Engineer: The target is a DUF982 domain-containing protein from the Rhizobium/Agrobacterium group, and the binder is a nanobody. What chemical problem does this site pose?

Analyst: It is a mixed surface. Mostly helical, it sets greasy and aromatic side chains among acids and lysines. A binder has to cover the nonpolar parts while giving the charged groups suitable partners. Bear in mind that all structures here are modelled, and that every verdict on binding comes from computed interface scores, not from laboratory measurement.

Engineer: Here are the two chains, each numbered sequentially from its first residue.

Target sequence: MMVIDTTFKPVWPVPVRIKTAAGSSAHVRGPEDALQCMAHSWPTKQGTEFESAWLSCMRMLKRQARCDDAREAFVTAALKANVLVL

Starting binder: QVQLVESGGGLVQPGGSLRLSCAASGFTFSDYFMNWYRQVPGQGLEWVTSIFPGGTTYYADSVKGRFTVSRDNPKSTVSLQMNSLKPEDTGVYYCMAMNFDDAFAWHWGQGTQVTVSS

The two are predicted to dock like this:
């Protein structure tokens, strides 16, 4: 059995806001929030930007990616999917 | 019941090659994001490569140009071709699967040992 550290919950210095259902918005505070949004609030779960954001956030949760890189990838994916709130 | 079974590990000399295979069952394989991780002695778990449902591949810098991941959706398998192996590639290699509906349901195989030693 492999031990996985599930207590690591990094946050970004500045949250990212995205559109959700029914005209609402949500604050995405880090890679955990980002993955939840991509799983449940994304119009299309495909494409290079979606894939890069998912992988970067997943790797950040394993301390194998930089915070800035994961946040940038998520913003890029949110912009491409037209869910980014400026 | 999600099951992942790795095979193909072994002892190989530096510069050699191995091909790992991961046989999957219990889910719609073509919808899943497939990954290879390794546990290197004295270090934590390290991401090696990923292959997305659409076939796009991503590699850790340490393995780019030497490793190639592929998937065969009809056979529900993912493979890792490892060339130009180095002693630092030694470790237990794990197949990991997840879909995009639950980002925290990570499914792991038991692992297969790869040893690169002269």
């Amino acid at each position: 059995m492999m031990v996985i550290d599930t207590t690591f919950k990094p946050v970004w210095p500045v949250p990212v806001r995205i559109k959700t259902a029914a005209g609402s918005s949500a604050h995405v505070r880090g890679p955990e929030d980002a993955l939840q949004c991509m799983a449940h609030s994304w119009p299309t779960k495909q494409g290079t930007e979606f894939e890069s954001a998912w992988l970067s956030c997943m790797r950040m949760l394993k301390r194998q990616a930089r915070c800035d890189d994961a946040r940038e990838a998520f913003v890029t994916a949110a912009l491409k999917a037209n869910v980014l709130v400026l | 019941q999600v099951q992942l079974v790795e095979s193909g590990g072994g002892l190989v000399q530096p510069g050699g090659s191995l091909r790992l295979s991961c046989a999957a069952s219990g889910f719609t394989f073509s919808d899943y994001f497939m990954n290879w991780y390794r546990q290197v002695p004295g270090q934590g778990l390290e991401w090696v490569t990923s292959i997305f449902p659409g076939g796009t591949t991503y590699y850790a810098d340490s393995v780019k140009g030497r490793f190639t991941v592929s998937r065969d959706n009809p056979k529900s398998t993912v493979s890792l071709q490892m060339n130009s192996l180095k002693p630092e590639d030694t470790g237990v290699y794990y197949c990991m699967a997840m879909n995009f509906d639950d980002a925290f349901a990570w499914h792991w195989g038991q692992g297969t040992q790869v040893t690169v030693s002269s």

Engineer: I wonder if you could help me understand the effect of F104→H, in CDR3, on how well the binder recognises the target.

Analyst: Predicted recognition looks essentially the same, so the working design stays as it is. The binder's F104 lies against target E32, L35 and Q36. H104 instead hydrogen-bonds to target E51, in a different pose. Histidine is aromatic but more polar, so a polar contact may be making up for the lost nonpolar ones.

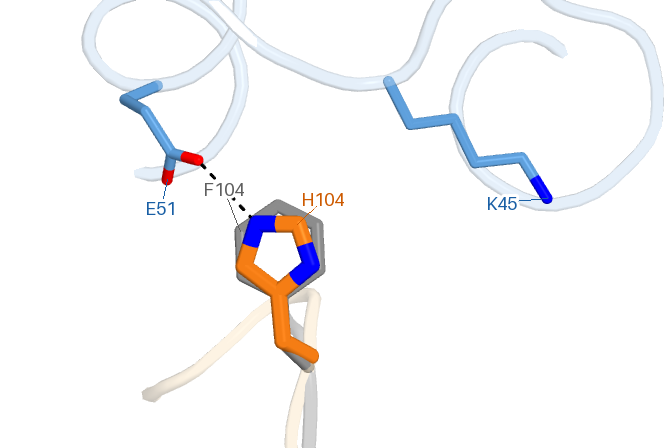
F104→H, with the old side chain in gray, the new one in orange and target residues K45 and E51 in blue; the old binder is laid onto the new pose. The close-ups each come from a single predicted structure, whose polar contacts are dashed; a bond that most other predictions lack is treated as absent in the text.

Engineer: Statement: D101→N together with A103→Y, both in CDR3, would impair recognition of the target. True?

Analyst: True, recognition is predicted to be impaired, and neither substitution is kept. D101 forms a salt bridge with target K45; N101 keeps only a hydrogen bond to it. A103 touches target L35 and W54, and Y103 adds E32 and Q36. Meanwhile F100 loses its backbone hydrogen bond to K45, and F104 its contact with Q36. The weaker charge pairing may contribute, but this round can't separate the two changes.

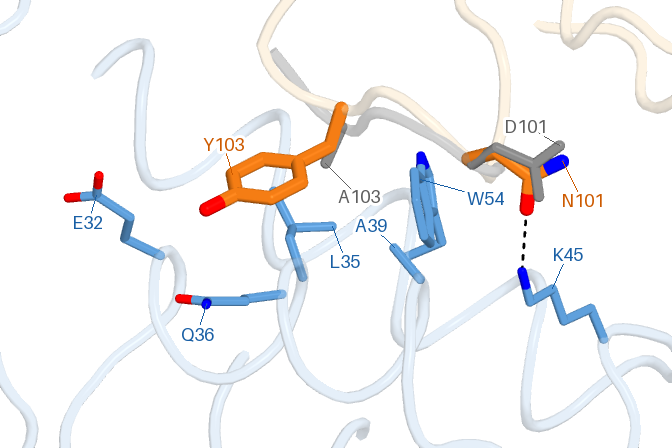
A103→Y and D101→N, drawn with target residues E32, L35, Q36, A39, K45 and W54.

Engineer: Tell me if A103→P, in CDR3, compromises binding.

Analyst: It doesn't; it is predicted to strengthen it, and P103 is carried forward. A103 rests on target L35 and W54; P103 keeps both and adds A39. Binder M98 also gains a contact with target M58. Proline is larger than alanine and still nonpolar, which probably suits this greasy patch.

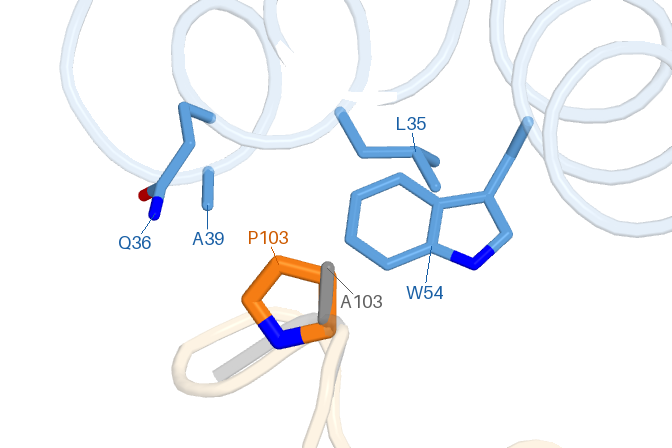
A103→P, drawn with target residues L35, Q36, A39 and W54.

Engineer: I was wondering whether you might tell me if the D101→S change in CDR3 makes this a weaker binder of the target.

Analyst: Yes, a weaker binder by prediction, so D101 stays. Its salt bridge with target K45 disappears, and S101 only grazes A39, H40 and K45. Serine carries no charge to pair with the lysine, which is the likely reason.

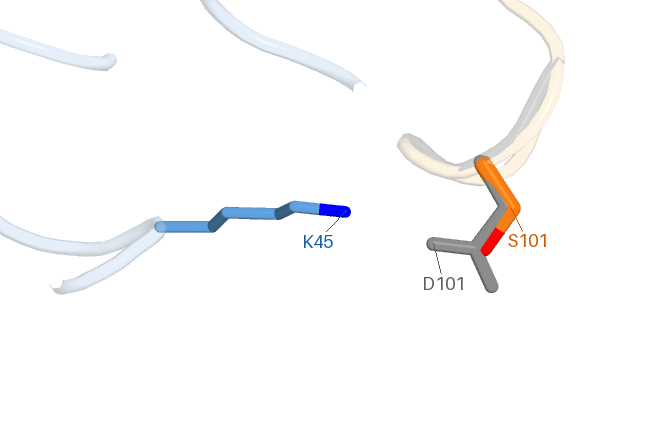
D101→S, drawn with target residue K45.

Engineer: Might the variant with F33→I in CDR1 and D101→R in CDR3 be expected to bind the target more poorly?

Analyst: No; predicted binding is similar, and the working design is unchanged. F33 covers target W54 and M58, while I33 keeps only W54. R101 gives up the salt bridge with K45 and just brushes H40, though binder F100 now contacts K45. That gain may offset some of the loss. The pair doesn't reveal what either substitution does alone, but it does warn against treating the D101 salt bridge as indispensable.

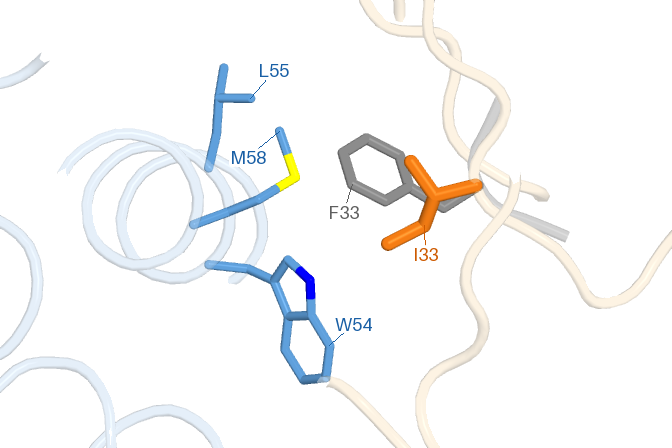
F33→I, drawn with target residues W54, L55 and M58.

Engineer: I wonder if you could help me understand the effect of F52→Q, in CDR2, on recognition.

Analyst: Recognition suffers badly in the prediction, and F52 is retained. F52 sits against target E51. With Q52 the model settles on no trustworthy placement, so there are no new contacts to compare. Glutamine lacks phenylalanine's aromatic, nonpolar surface, which may be what is missed.

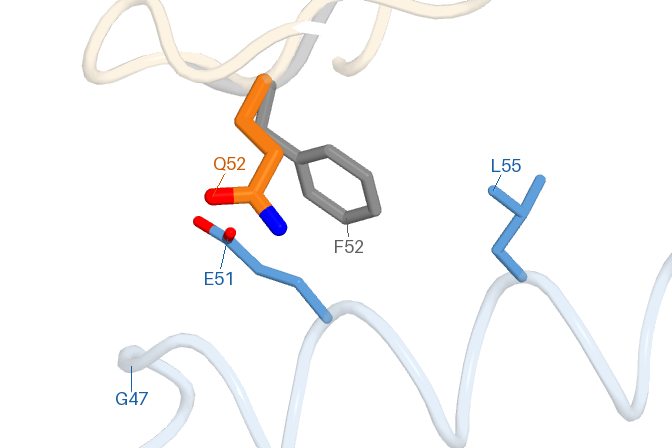
F52→Q, with the variant laid onto the earlier design's pose and target residues G47, E51 and L55 drawn.

Engineer: Statement: F104→P, in CDR3, would impair recognition of the target. True?

Analyst: True, and the predicted impairment is large; F104 stays. Its contacts with target E32, L35 and Q36 vanish, leaving P104 a faint touch on W54 in a different pose. Proline is smaller and not aromatic, so it probably can't replace that coverage. Histidine, which is aromatic, held level here.

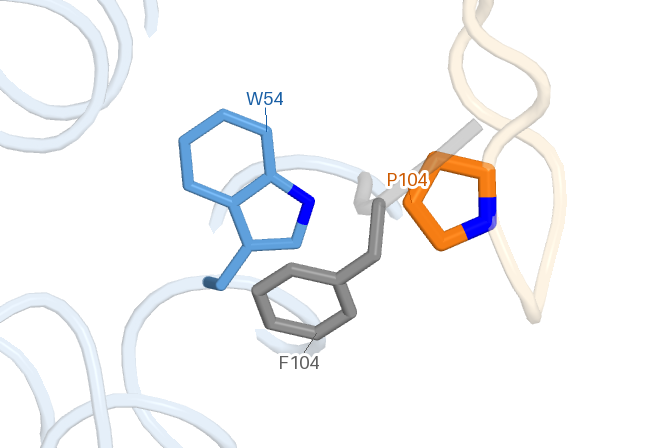
F104→P, with the old binder laid onto the new pose and target residue W54 drawn.

Engineer: Tell me if T56→Q, in CDR2, compromises binding.

Analyst: Yes, binding is predicted to be compromised, and T56 remains. T56 hydrogen-bonds to target E51, whereas Q56 scarcely reaches it. Both side chains are polar, so the greater size of glutamine may be the trouble.

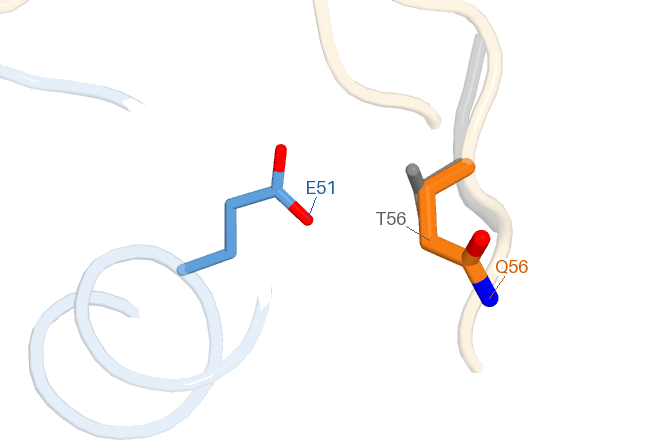
T56→Q, drawn with target residue E51.

Engineer: I was wondering whether you might tell me if F52→H in CDR2 plus F100→W in CDR3 makes this a weaker binder of the target.

Analyst: Yes, a much weaker one by prediction, so neither is adopted. F52 contacts target E51, and F100 covers F50 and W54. The variant yields no dependable pose, so the contacts can't explain the drop or divide the blame. Tryptophan's extra bulk at 100 is one possible cause.

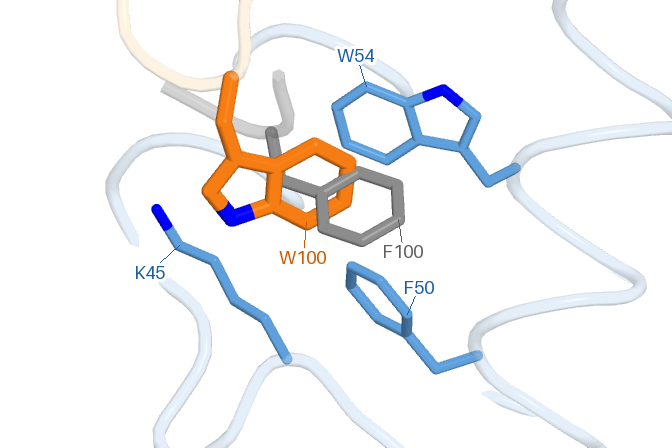
F100→W, with the variant laid onto the earlier design's pose and target residues K45, F50 and W54 drawn.

Engineer: Might the N99→M variant, changed in CDR3, be expected to bind the target more poorly?

Analyst: Yes, poorer binding is expected, and N99 is kept. Both N99 and M99 merely skim target W54, so the direct contact explains little. The losses lie elsewhere: the pose shifts, T56 drops its hydrogen bond to E51, and F100 leaves F50. The larger, nonpolar methionine may be what disturbs the fit.

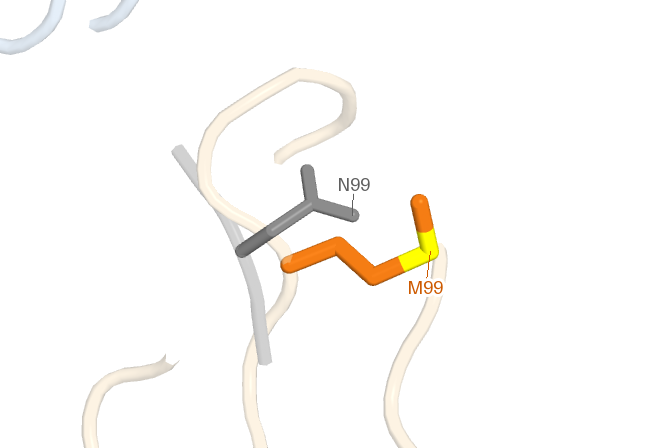
N99→M, with the old binder laid onto the new pose; no target residue is close enough to be drawn.

Engineer: I wonder if you could help me understand the effect of S50→V with Y58→S, both in CDR2, on recognition.

Analyst: Predicted recognition suffers severely, and both original residues stay. S50 lightly touches target L55. Y58 does more, hydrogen-bonding to E51 and lying against both E51 and L55. No reliable pose emerges for the variant. Serine at 58 gives up the aromatic ring, a plausible cost, but the two changes remain entangled.

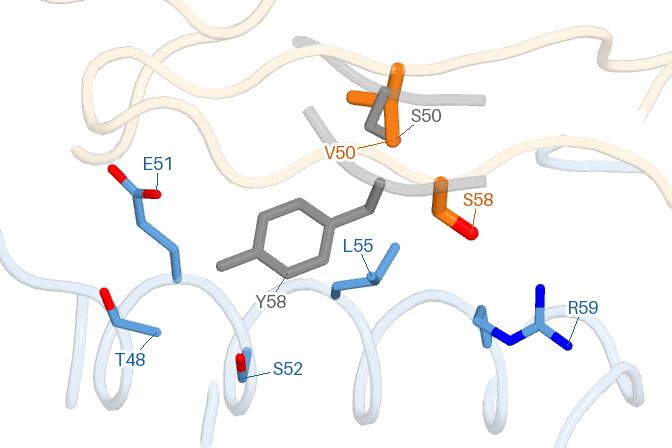
Y58→S and S50→V, drawn with target residues T48, E51, S52, L55 and R59.

Engineer: Statement: M98→N, in CDR3, would impair recognition of the target. True?

Analyst: True, recognition is predicted to be impaired, so M98 stays. It covers target W54 and M58; N98 has just a hydrogen bond to W54. New contacts from F100 to K45 and from W108 to K62 don't rescue the result. Asparagine is polar, a likely mismatch for this nonpolar pair.

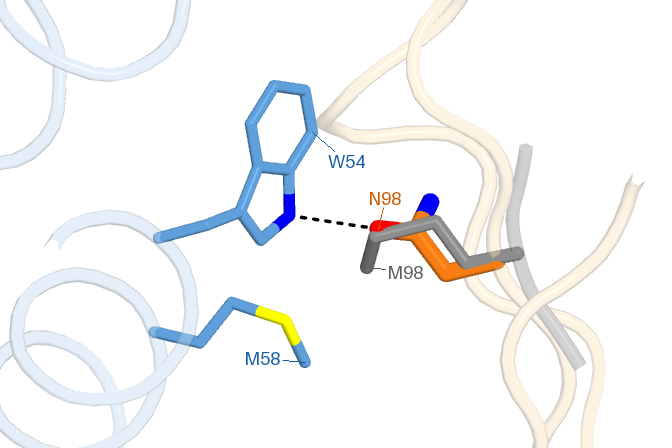
M98→N, drawn with target residues W54 and M58.

Engineer: Tell me if S50→R, in CDR2, compromises binding.

Analyst: Yes, binding is predicted to be heavily compromised, and S50 is retained. The serine only lightly touches target L55, and no credible pose is found with R50. Arginine is far larger and charged, and either property could be at fault.

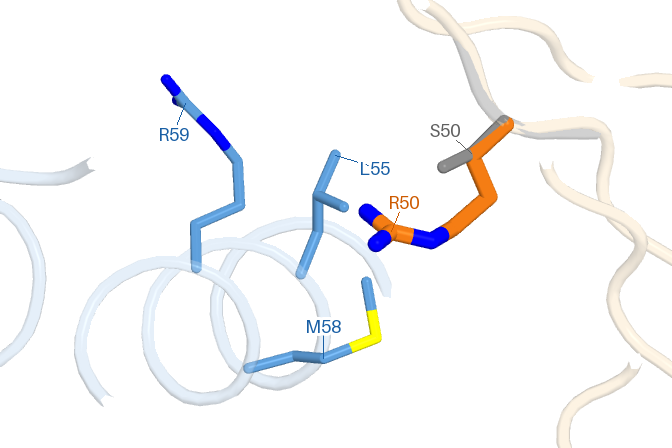
S50→R, with the variant laid onto the earlier design's pose and target residues L55, M58 and R59 drawn.

Engineer: I was wondering whether you might tell me if the S50→L change in CDR2 makes this a weaker binder of the target.

Analyst: Yes, a far weaker binder by prediction; S50 stays. Again the model offers no firm pose to replace the serine's light touch on L55. Leucine is uncharged and nonpolar, so charge can't be the whole story at this position. Size is the likelier common factor.

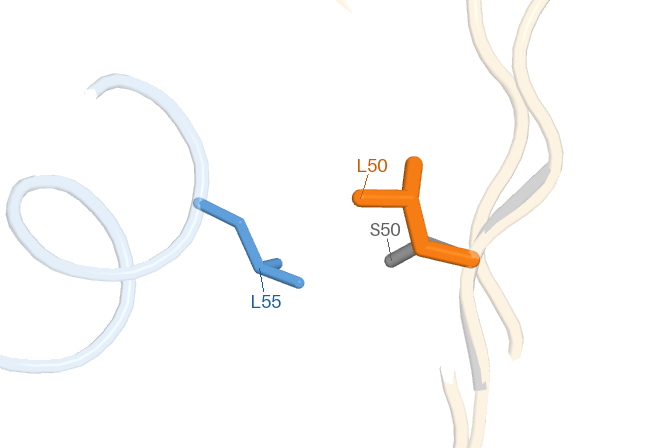
S50→L, with the variant laid onto the earlier design's pose and target residue L55 drawn.

Engineer: Might the variant with F52→W and Y58→L, both in CDR2, be expected to bind the target more poorly?

Analyst: Yes, much poorer binding is expected, and neither is taken up. F52's contact with target E51 and Y58's hydrogen bond and packing there can't be traced into a confident pose. Leucine can't form tyrosine's side-chain hydrogen bond, which may matter, but the tryptophan could equally be responsible.

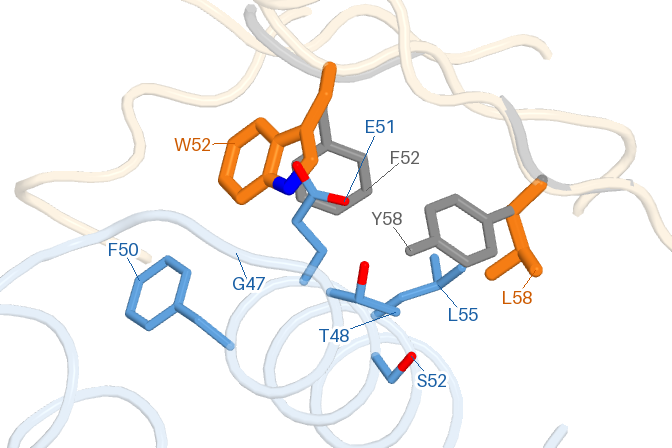
Y58→L and F52→W, with the variant laid onto the earlier design's pose and target residues G47, T48, F50, E51, S52 and L55 drawn.

Engineer: I wonder if you could help me understand the effect of N99→W, in CDR3, on recognition.

Analyst: Recognition suffers greatly in the prediction, and N99 remains. Its slight touch on target W54 gives way to no lasting contact at all, and the pose changes. Tryptophan is much bulkier than asparagine, so crowding is a reasonable guess.

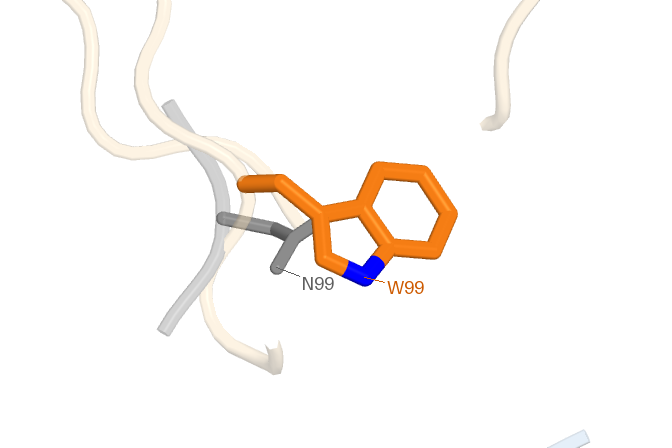
N99→W, with the old binder laid onto the new pose; no target residue is close enough to be drawn.

Engineer: Statement: F100→L with W106→E, both in CDR3, would impair recognition of the target. True?

Analyst: Not true; recognition is predicted to improve, and both substitutions join the working design. F100 covers target F50 and W54. L100 gives up F50, keeps W54, adds packing on K45 and makes a backbone hydrogen bond to it. W106 lies on M58 and K62, while E106 forms a salt bridge with K62, where binder Y37 also gains a contact. Opposite charges at 106 and K62 probably help, though the pair leaves each share unknown.

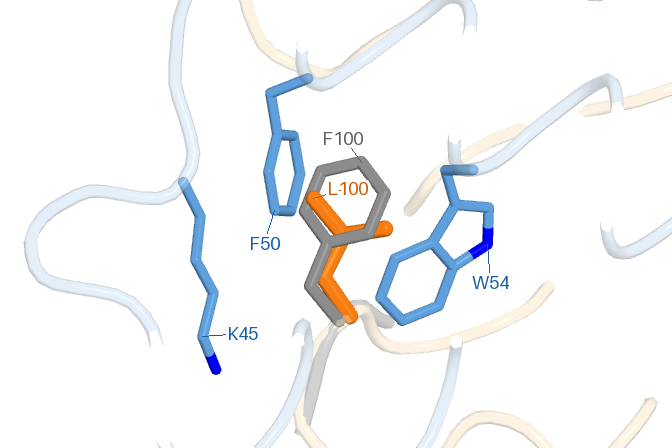
F100→L, drawn with target residues K45, F50 and W54.

Engineer: So where does the working design end up?

Analyst: With A103→P, F100→L and W106→E. It is the best design overall, predicted to rank far ahead of the start, with a confidently modelled interface.

Final binder: QVQLVESGGGLVQPGGSLRLSCAASGFTFSDYFMNWYRQVPGQGLEWVTSIFPGGTTYYADSVKGRFTVSRDNPKSTVSLQMNSLKPEDTGVYYCMAMNLDDPFAEHWGQGTQVTVSS

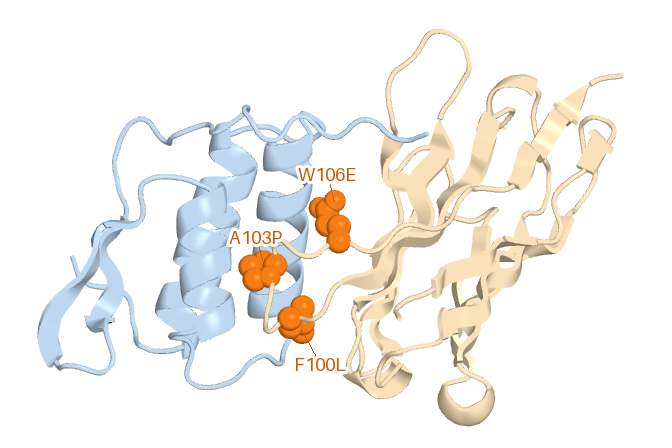
The whole final complex, with the target in pale blue, the binder in pale orange and the side chains that differ from the start as orange spheres.

Engineer: What does this target want from a binder?

Analyst: The predictions favor nonpolar CDR3 side chains around target W54: methionine at 98, a compact proline at 103 and, as part of a successful pair, leucine at 100. Position 104 favors an aromatic residue; phenylalanine and histidine rank level, while proline fails.

Charge matters at the lysines. Glutamate at 106 faces K62, though its benefit is known only alongside L100. Aspartate at 101 pairs with K45 and beats serine, yet arginine holds level when combined with I33, so that preference isn't absolute.

In CDR2, keep F52, T56 and Y58 near E51. Glutamine fails at both 52 and 56, while the evidence at 58 comes only from paired changes. Keep 50 small: arginine and leucine each fail alone. Avoid methionine or tryptophan at 99 too, even though N99 hardly touches the target. A residue with little contact of its own can still be costly to enlarge.